# A nanobody against a phosphate transport regulator

The nanobody covers a helical surface of a phosphate transport regulator from Gammaproteobacteria, where acidic and basic side chains lie among a few hydrophobic ones.

Target sequence: MVVNFGIPEEMQEEFLHYVKRSLDAIHQAHRVIEEMDKLLETGFKGRELKLVNDMIQELDSIEDDTDQMQIKLRKMLYTIESRYNPIDVMFLYKIIEWVGVLADQAQRVGSRIELMLARS

Starting nanobody: QVQLQESGGGLVQAGGSLRLSCAASGSFIFTAEMGWYRQAPGKQRELVAAIDHYGDTRYANSVKGRFTISRDNAANTVYLQMNSLKPEDTAVYYCNVMRSRYSKNAADYWGQGTQVTVSS

Predicted complex (target, then binder):
Amino acid sequence: MVVNFGIPEEMQEEFLHYVKRSLDAIHQAHRVIEEMDKLLETGFKGRELKLVNDMIQELDSIEDDTDQMQIKLRKMLYTIESRYNPIDVMFLYKIIEWVGVLADQAQRVGSRIELMLARS
Amino acid sequence: QVQLQESGGGLVQAGGSLRLSCAASGSFIFTAEMGWYRQAPGKQRELVAAIDHYGDTRYANSVKGRFTISRDNAANTVYLQMNSLKPEDTAVYYCNVMRSRYSKNAADYWGQGTQVTVSS
Repeated sequence: MVVNFGIPEEMQEEFLHYVKRSLDAIHQAHRVIEEMDKLLETGFKGRELKLVNDMIQELDSIEDDTDQMQIKLRKMLYTIESRYNPIDVMFLYKIIEWVGVLADQAQRVGSRIELMLARS
Repeated sequence: QVQLQESGGGLVQAGGSLRLSCAASGSFIFTAEMGWYRQAPGKQRELVAAIDHYGDTRYANSVKGRFTISRDNAANTVYLQMNSLKPEDTAVYYCNVMRSRYSKNAADYWGQGTQVTVSS
């Protein structure tokens, strides 16, 4: 994969961690949805409800990680940006933003499910 | 939430081998980094080895080439193969699940520890 193509060497390791953690958020949101289906089948039994709530808390923690990684990456880019083509720097900031939006959307899935469970 | 059950410790002669296992059960550990720490009498707890969900590993310098960490994601179990054991490896070994690097809301989970004793 050429994901690291064009990523400044100074940032490559942290960028990889950021992408991995953002994927973790997406995978966790998917697992929350799957577990919600089981909860609906079982009639909201306490064990299954606790499991879903615990998984949503974990999703929040993953999103906390991605938020901090994004901040760190933006700071790293800011310190080196003058050495690179300004248009490339703009794209890098946008890529960092877009990866973060994926994790944010995953966390929003958890928030909506949590709200649905409160209404039950 | 997450319960950790360690096994495999014991007494072994210098140069020998042991395999530690840690089975995790509970709400969620799919994206967590799992690992082993050890604490010798009068010393601080130190990282021995860790492995993330993607299979990427890290090791303390003192154990590189002698210890191998591995993980069975389907069984939620992490293993530490310890070869070429030395008396200085004598310690209580703790299984660890690290849920988040940055979230103050996500506490790590620790096992009860298993004693490893290496006689010369």

Residues are numbered sequentially along each chain, not by an antibody scheme. All structures and binding changes here are computed predictions, unconfirmed by measurement. Each mutant is made from and compared with the working design, the best so far.

## F28Y and S100K

What do F28Y and S100K do to predicted binding?

Decline, and a large one. Binder Phe28 only grazes the target, while Ser100 hydrogen-bonds to target Asp65. Lysine may be too long for that spot despite its complementary charge, but the mutant has no reliable pose to check.

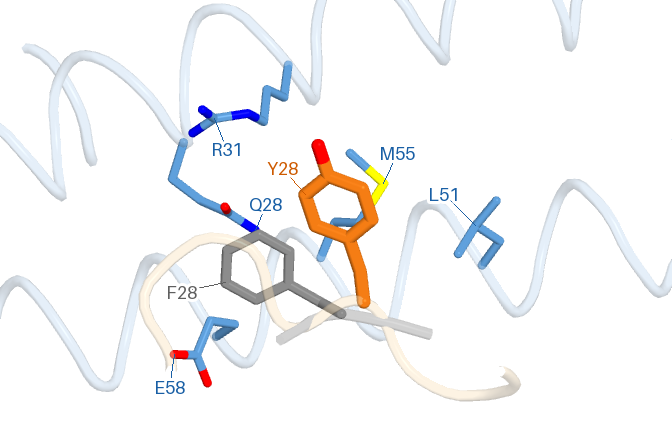
F28Y near target Gln28, Arg31 and Met55, with the old side chain gray, the new one orange and target residues blue. Here and below, any dashes link polar atoms that lie close in one sampled model; the text follows the consensus of the predictions, so the two can differ.

## R99Y, R101K and Y102F

Could R99Y, R101K and Y102F weaken the interaction?

Yes, they are predicted to weaken it greatly. Binder Arg99 forms a salt bridge with target Glu58, and the backbones of binder Arg101 and Tyr102 bond to target Asp65. The new contacts are uncertain, but tyrosine cannot supply arginine's charge.

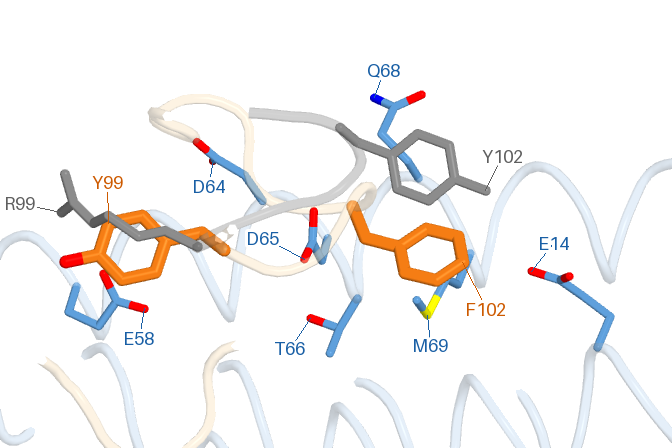
R99Y and Y102F near target Glu58, Asp65 and Met69.

## S27I, F30S and Y54S

Do S27I, F30S and Y54S make a better or a worse binder?

A far worse one, by prediction. Binder Ser27 hydrogen-bonds to target Asp54, Phe30 rests against target Arg31, and Tyr54 bonds to target Lys20 and Asp24. No dependable pose emerges; removing two rings and a hydroxyl plausibly costs both packing and hydrogen bonds.

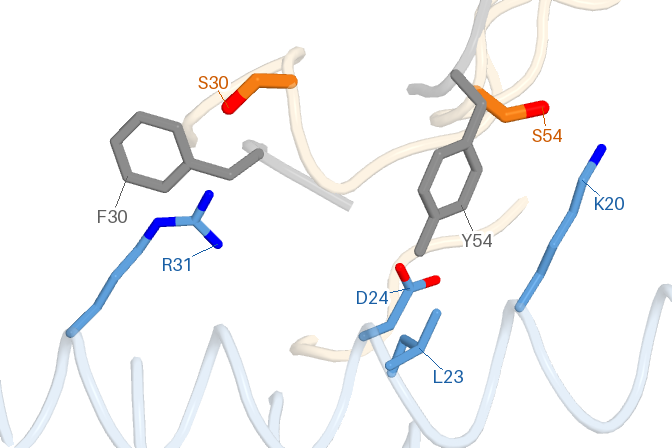
F30S and Y54S near target Lys20, Asp24 and Arg31.

## F28S, D56Y and N105K

Do F28S, D56Y and N105K improve binding?

No, a large regression is predicted, with no clear placement. Of these binder residues, only Asp56 has a firm contact, a salt bridge to target Lys20. Losing that charge is a plausible cause, though the other edits may contribute.

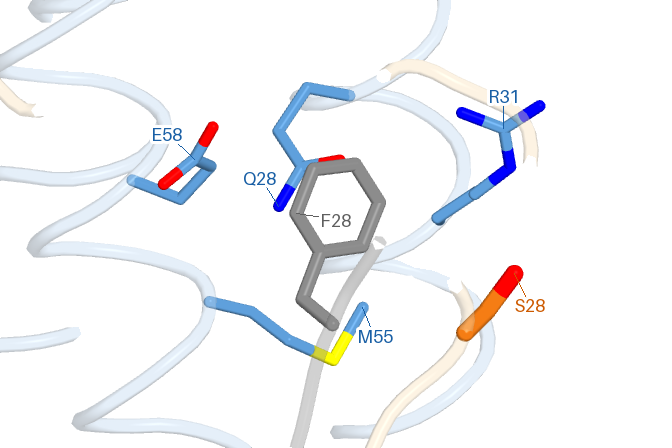
F28S near target Gln28, Arg31 and Met55.

## F30V and Y102H

Do F30V and Y102H favor or disfavor binding?

They disfavor it, according to the prediction. Binder Phe30 lies against target Arg31, and Tyr102 against target Asp65, Gln68 and Met69. Smaller side chains may cover these surfaces less well, although their positions are unresolved.

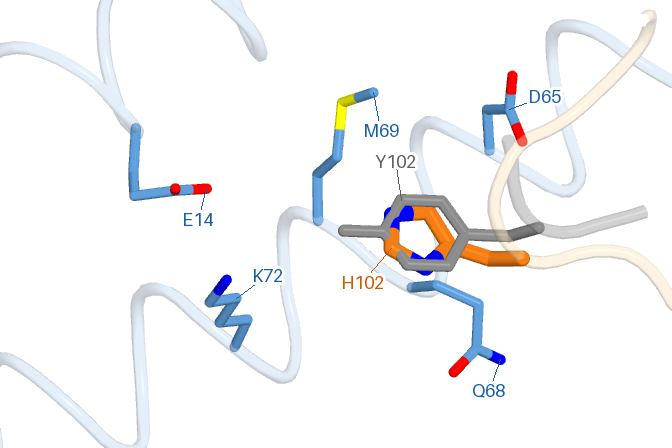
Y102H near target Asp65, Gln68 and Met69.

## S100T and Y102W

Which word describes the expected effect of S100T and Y102W on binding?

Decline. Binder Ser100 and the backbone of Tyr102 both hydrogen-bond to target Asp65. An added methyl and a larger ring could crowd this stretch of CDR3, but the model is too uncertain to show it.

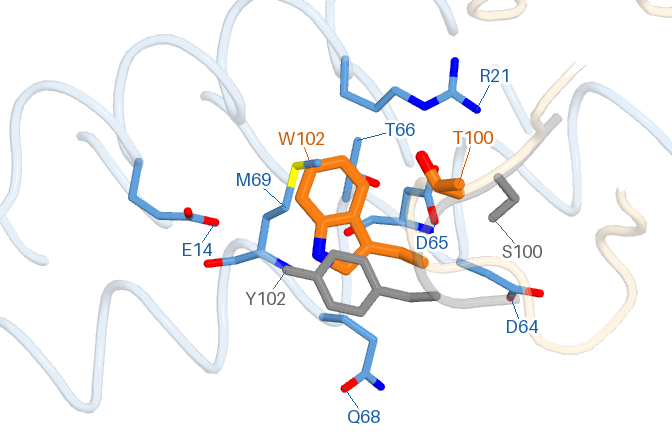
S100T and Y102W near target Arg21, Asp65 and Met69.

## F30E, T31V and Y54M

Might F30E, T31V and Y54M weaken binding?

Yes, severe weakening is expected. Valine lacks the hydroxyl that binder Thr31 offers target Arg21, and methionine lacks the ring and hydroxyl that binder Tyr54 brings to target Lys20 and Asp24. Without a trustworthy pose, whether binder Glu30 pairs with target Arg31 is unknown.

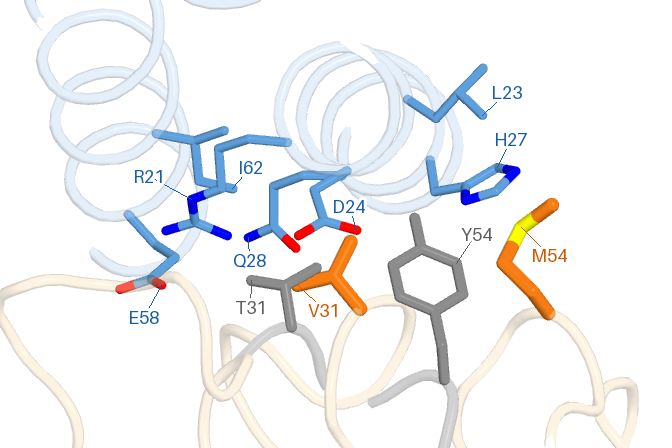
T31V and Y54M near target Arg21, Asp24 and Ile62.

## R101P and S103T

Is the binder better or worse with R101P and S103T?

Better, as modelled, and this becomes the working design. Binder Pro101 has no amide hydrogen, and the backbone bond to target Asp65 disappears. Binder Thr103 sits against that aspartate, whereas Ser103 contacted target Ser61 and Asp64.

Neighboring CDR3 hydrogen bonds are also lost, but binder Tyr102 gains packing against target His17, Lys20 and Arg21. The loop may fit better overall, though neither edit can be credited alone.

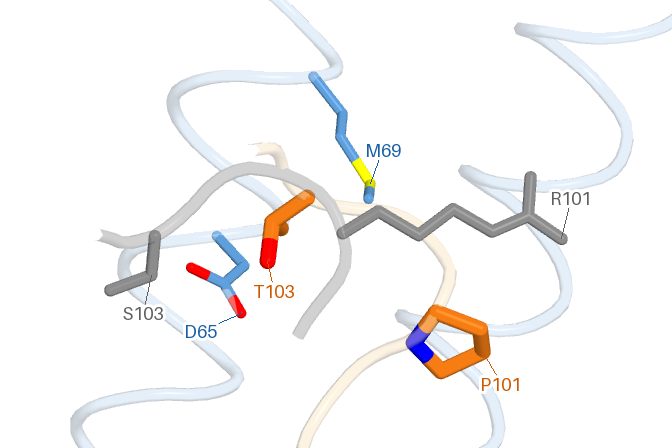
R101P and S103T near target Asp65 and Met69.

## Y54L and T103S

Are Y54L and T103S an improvement?

No, predicted binding falls sharply, and the pose becomes uncertain. Binder Tyr54 lies along target Lys20, Leu23, Asp24 and His27, making hydrogen bonds that a leucine side chain cannot. T103S also trims the binder residue touching target Asp65.

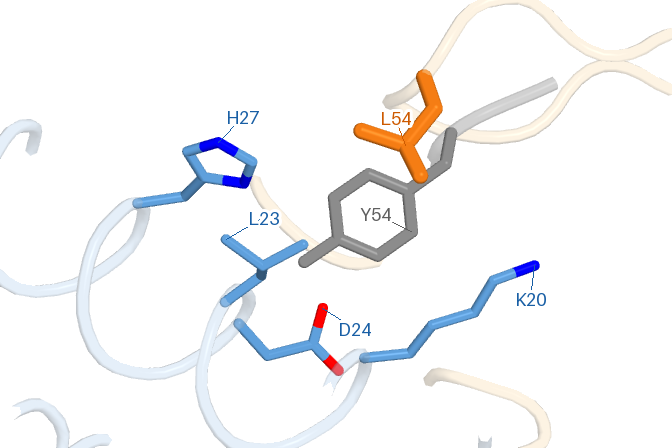
Y54L near target Lys20, Leu23, Asp24 and His27.

## Y54P and Y102L

Is binding favored or disfavored by Y54P and Y102L?

Strongly disfavored, in the computation. Both binder tyrosines contact target Lys20 and its neighbors. The mutant cannot be placed reliably, but proline removes Tyr54's ring and hydroxyl and may also distort CDR2.

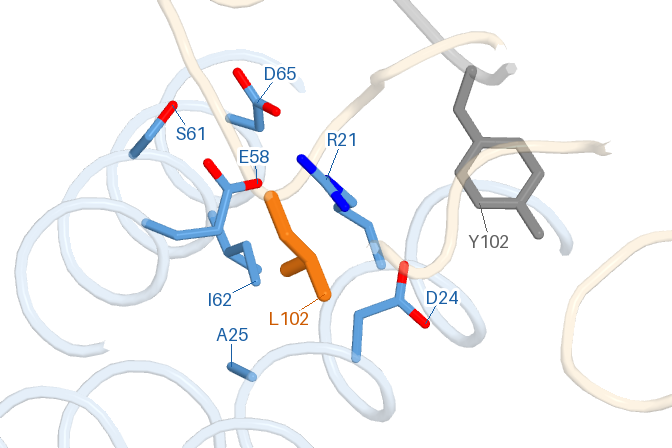
Y102L near target Arg21, Ile62 and Asp65.

## Y54N and S100Q

What word sums up the binding consequence of Y54N and S100Q?

Decline, predicted to be steep. Binder Ser100 only brushes target Arg21 and Asp65, so Tyr54 has more to lose. Asparagine is polar but probably too short to replace it; the new geometry is unresolved.

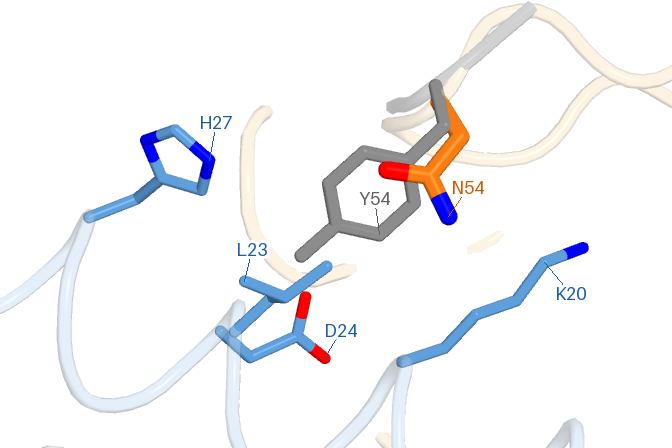
Y54N near target Lys20, Leu23, Asp24 and His27.

## D52S and Y102H

Could D52S and Y102H loosen the interaction?

Yes, the prediction is much weaker binding, with no settled pose. Serine cannot keep binder Asp52's salt bridge to target Lys20. Histidine may also disturb binder Tyr102's packing against that same lysine and its neighbors.

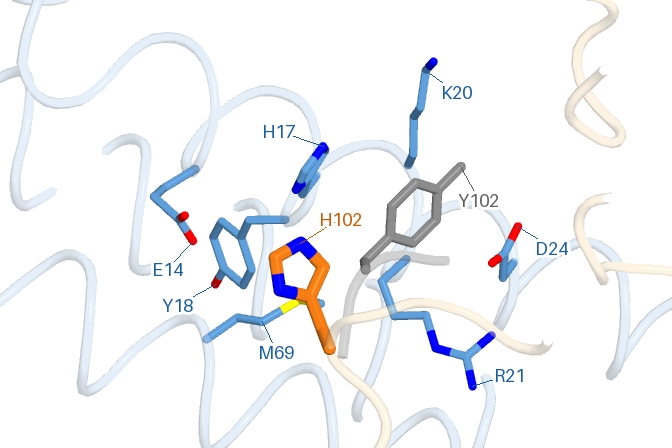
Y102H near target His17, Lys20, Arg21 and Met69.

## F28L, D52Y and Y54P

Do F28L, D52Y and Y54P give a better or a worse binder?

A much worse binder is predicted. Binder Phe28 contacts target Glu58, while Asp52 and Tyr54 both engage target Lys20. The new contacts are unknown, but CDR2 probably suffers from losing a charge and a hydrogen-bonding ring at those positions.

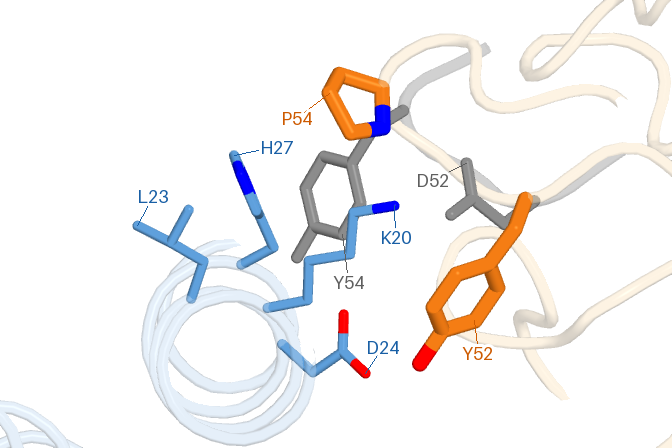
D52Y and Y54P near target Lys20, Asp24 and His27.

## A32S, H53Y and Y102N

Does the mutant with A32S, H53Y and Y102N improve binding?

Yes, a large improvement is predicted, and all three edits carry forward. Binder Tyr53 rests against target His27, which His53 only grazed, and Ser32 lightly touches target Asp24, where alanine had no steady contact. Binder Asn102 gives up tyrosine's packing and just brushes target Met69.

The pose also shifts. The backbones of binder Ser27 and Phe28 gain bonds to target Arg31 and Gln28, respectively, and Phe28 meets target Asp54, while binder Phe30, Thr31 and Tyr54 lose some packing. This reseating may explain the gain, but no edit is isolated.

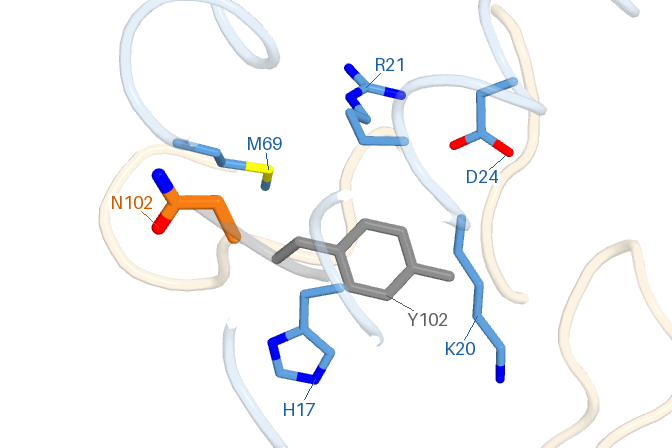
Y102N near target His17, Lys20, Arg21 and Met69.

## F28Q, I29K and Y53L

Do F28Q, I29K and Y53L help or hinder binding?

They are predicted to hinder it greatly. Binder Phe28 covers target Asp54 and Met55, Ile29 touches target Glu58, and Tyr53 meets target His27. Polar replacements in CDR1 and the loss of a CDR2 ring may undo this packing, though no reliable pose confirms it.

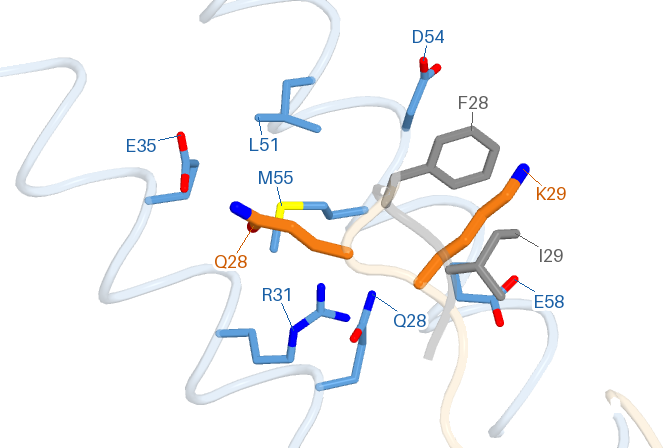
F28Q and I29K near target Asp54, Met55 and Glu58.

## I29V, T31I and N102Y

What do I29V, T31I and N102Y bring to predicted binding?

Improvement, and the edits are kept. Binder Tyr102 regains the packing against target His17, Lys20, Arg21 and Met69 that asparagine lacked. Binder Val29 keeps the backbone bond to target Arg31, and Ile31, like the threonine it replaces, has no steady contact.

Binder Tyr54 also gains a bond to target Leu23's backbone, while Pro101 loses contact with target Arg21. The restored ring is a likely contributor, but it is not tested alone.

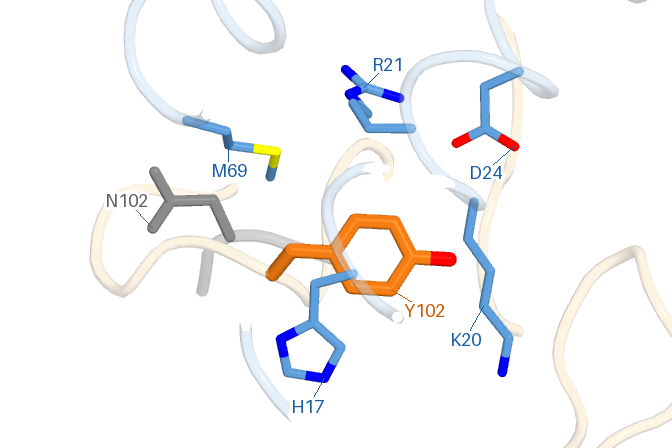
N102Y near target His17, Lys20, Arg21 and Met69.

## The final design

This last mutant is the best overall, predicted to bind far better than the start, and its interface is modelled with confidence. It carries I29V, T31I, A32S, H53Y, R101P and S103T.

Final sequence: QVQLQESGGGLVQAGGSLRLSCAASGSFVFISEMGWYRQAPGKQRELVAAIDYYGDTRYANSVKGRFTISRDNAANTVYLQMNSLKPEDTAVYYCNVMRSPYTKNAADYWGQGTQVTVSS

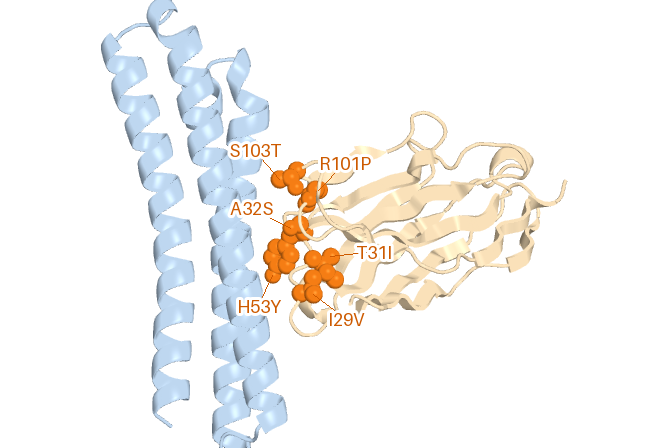
The final complex, with the target pale blue, the binder pale orange and side chains that differ from the start as orange spheres.

## What this target wants

The predictions favor a CDR2 with acidic residues at 52 and 56 to pair with target Lys20, an aromatic ring at 53 against target His27, and tyrosine at 54 to hydrogen-bond along the helix around target Asp24.

In CDR1, they favor Phe28 against target Asp54 and Met55, Phe30 against target His27 and Ile62, and small, polar Ser32 bonding to target Arg21 and Asp24, supported by backbone bonds to target Gln28 and Arg31. In CDR3, they favor Arg99's charge opposite target Glu58, the Pro101 and Thr103 pair, and Tyr102, whose ring appears useful but not essential.

They argue against removing the salt-bridging charges, shrinking the CDR1 rings or replacing binder Tyr54. Every mutant lacking that tyrosine is predicted to bind far worse, although each carries other edits too, so these preferences remain inferences.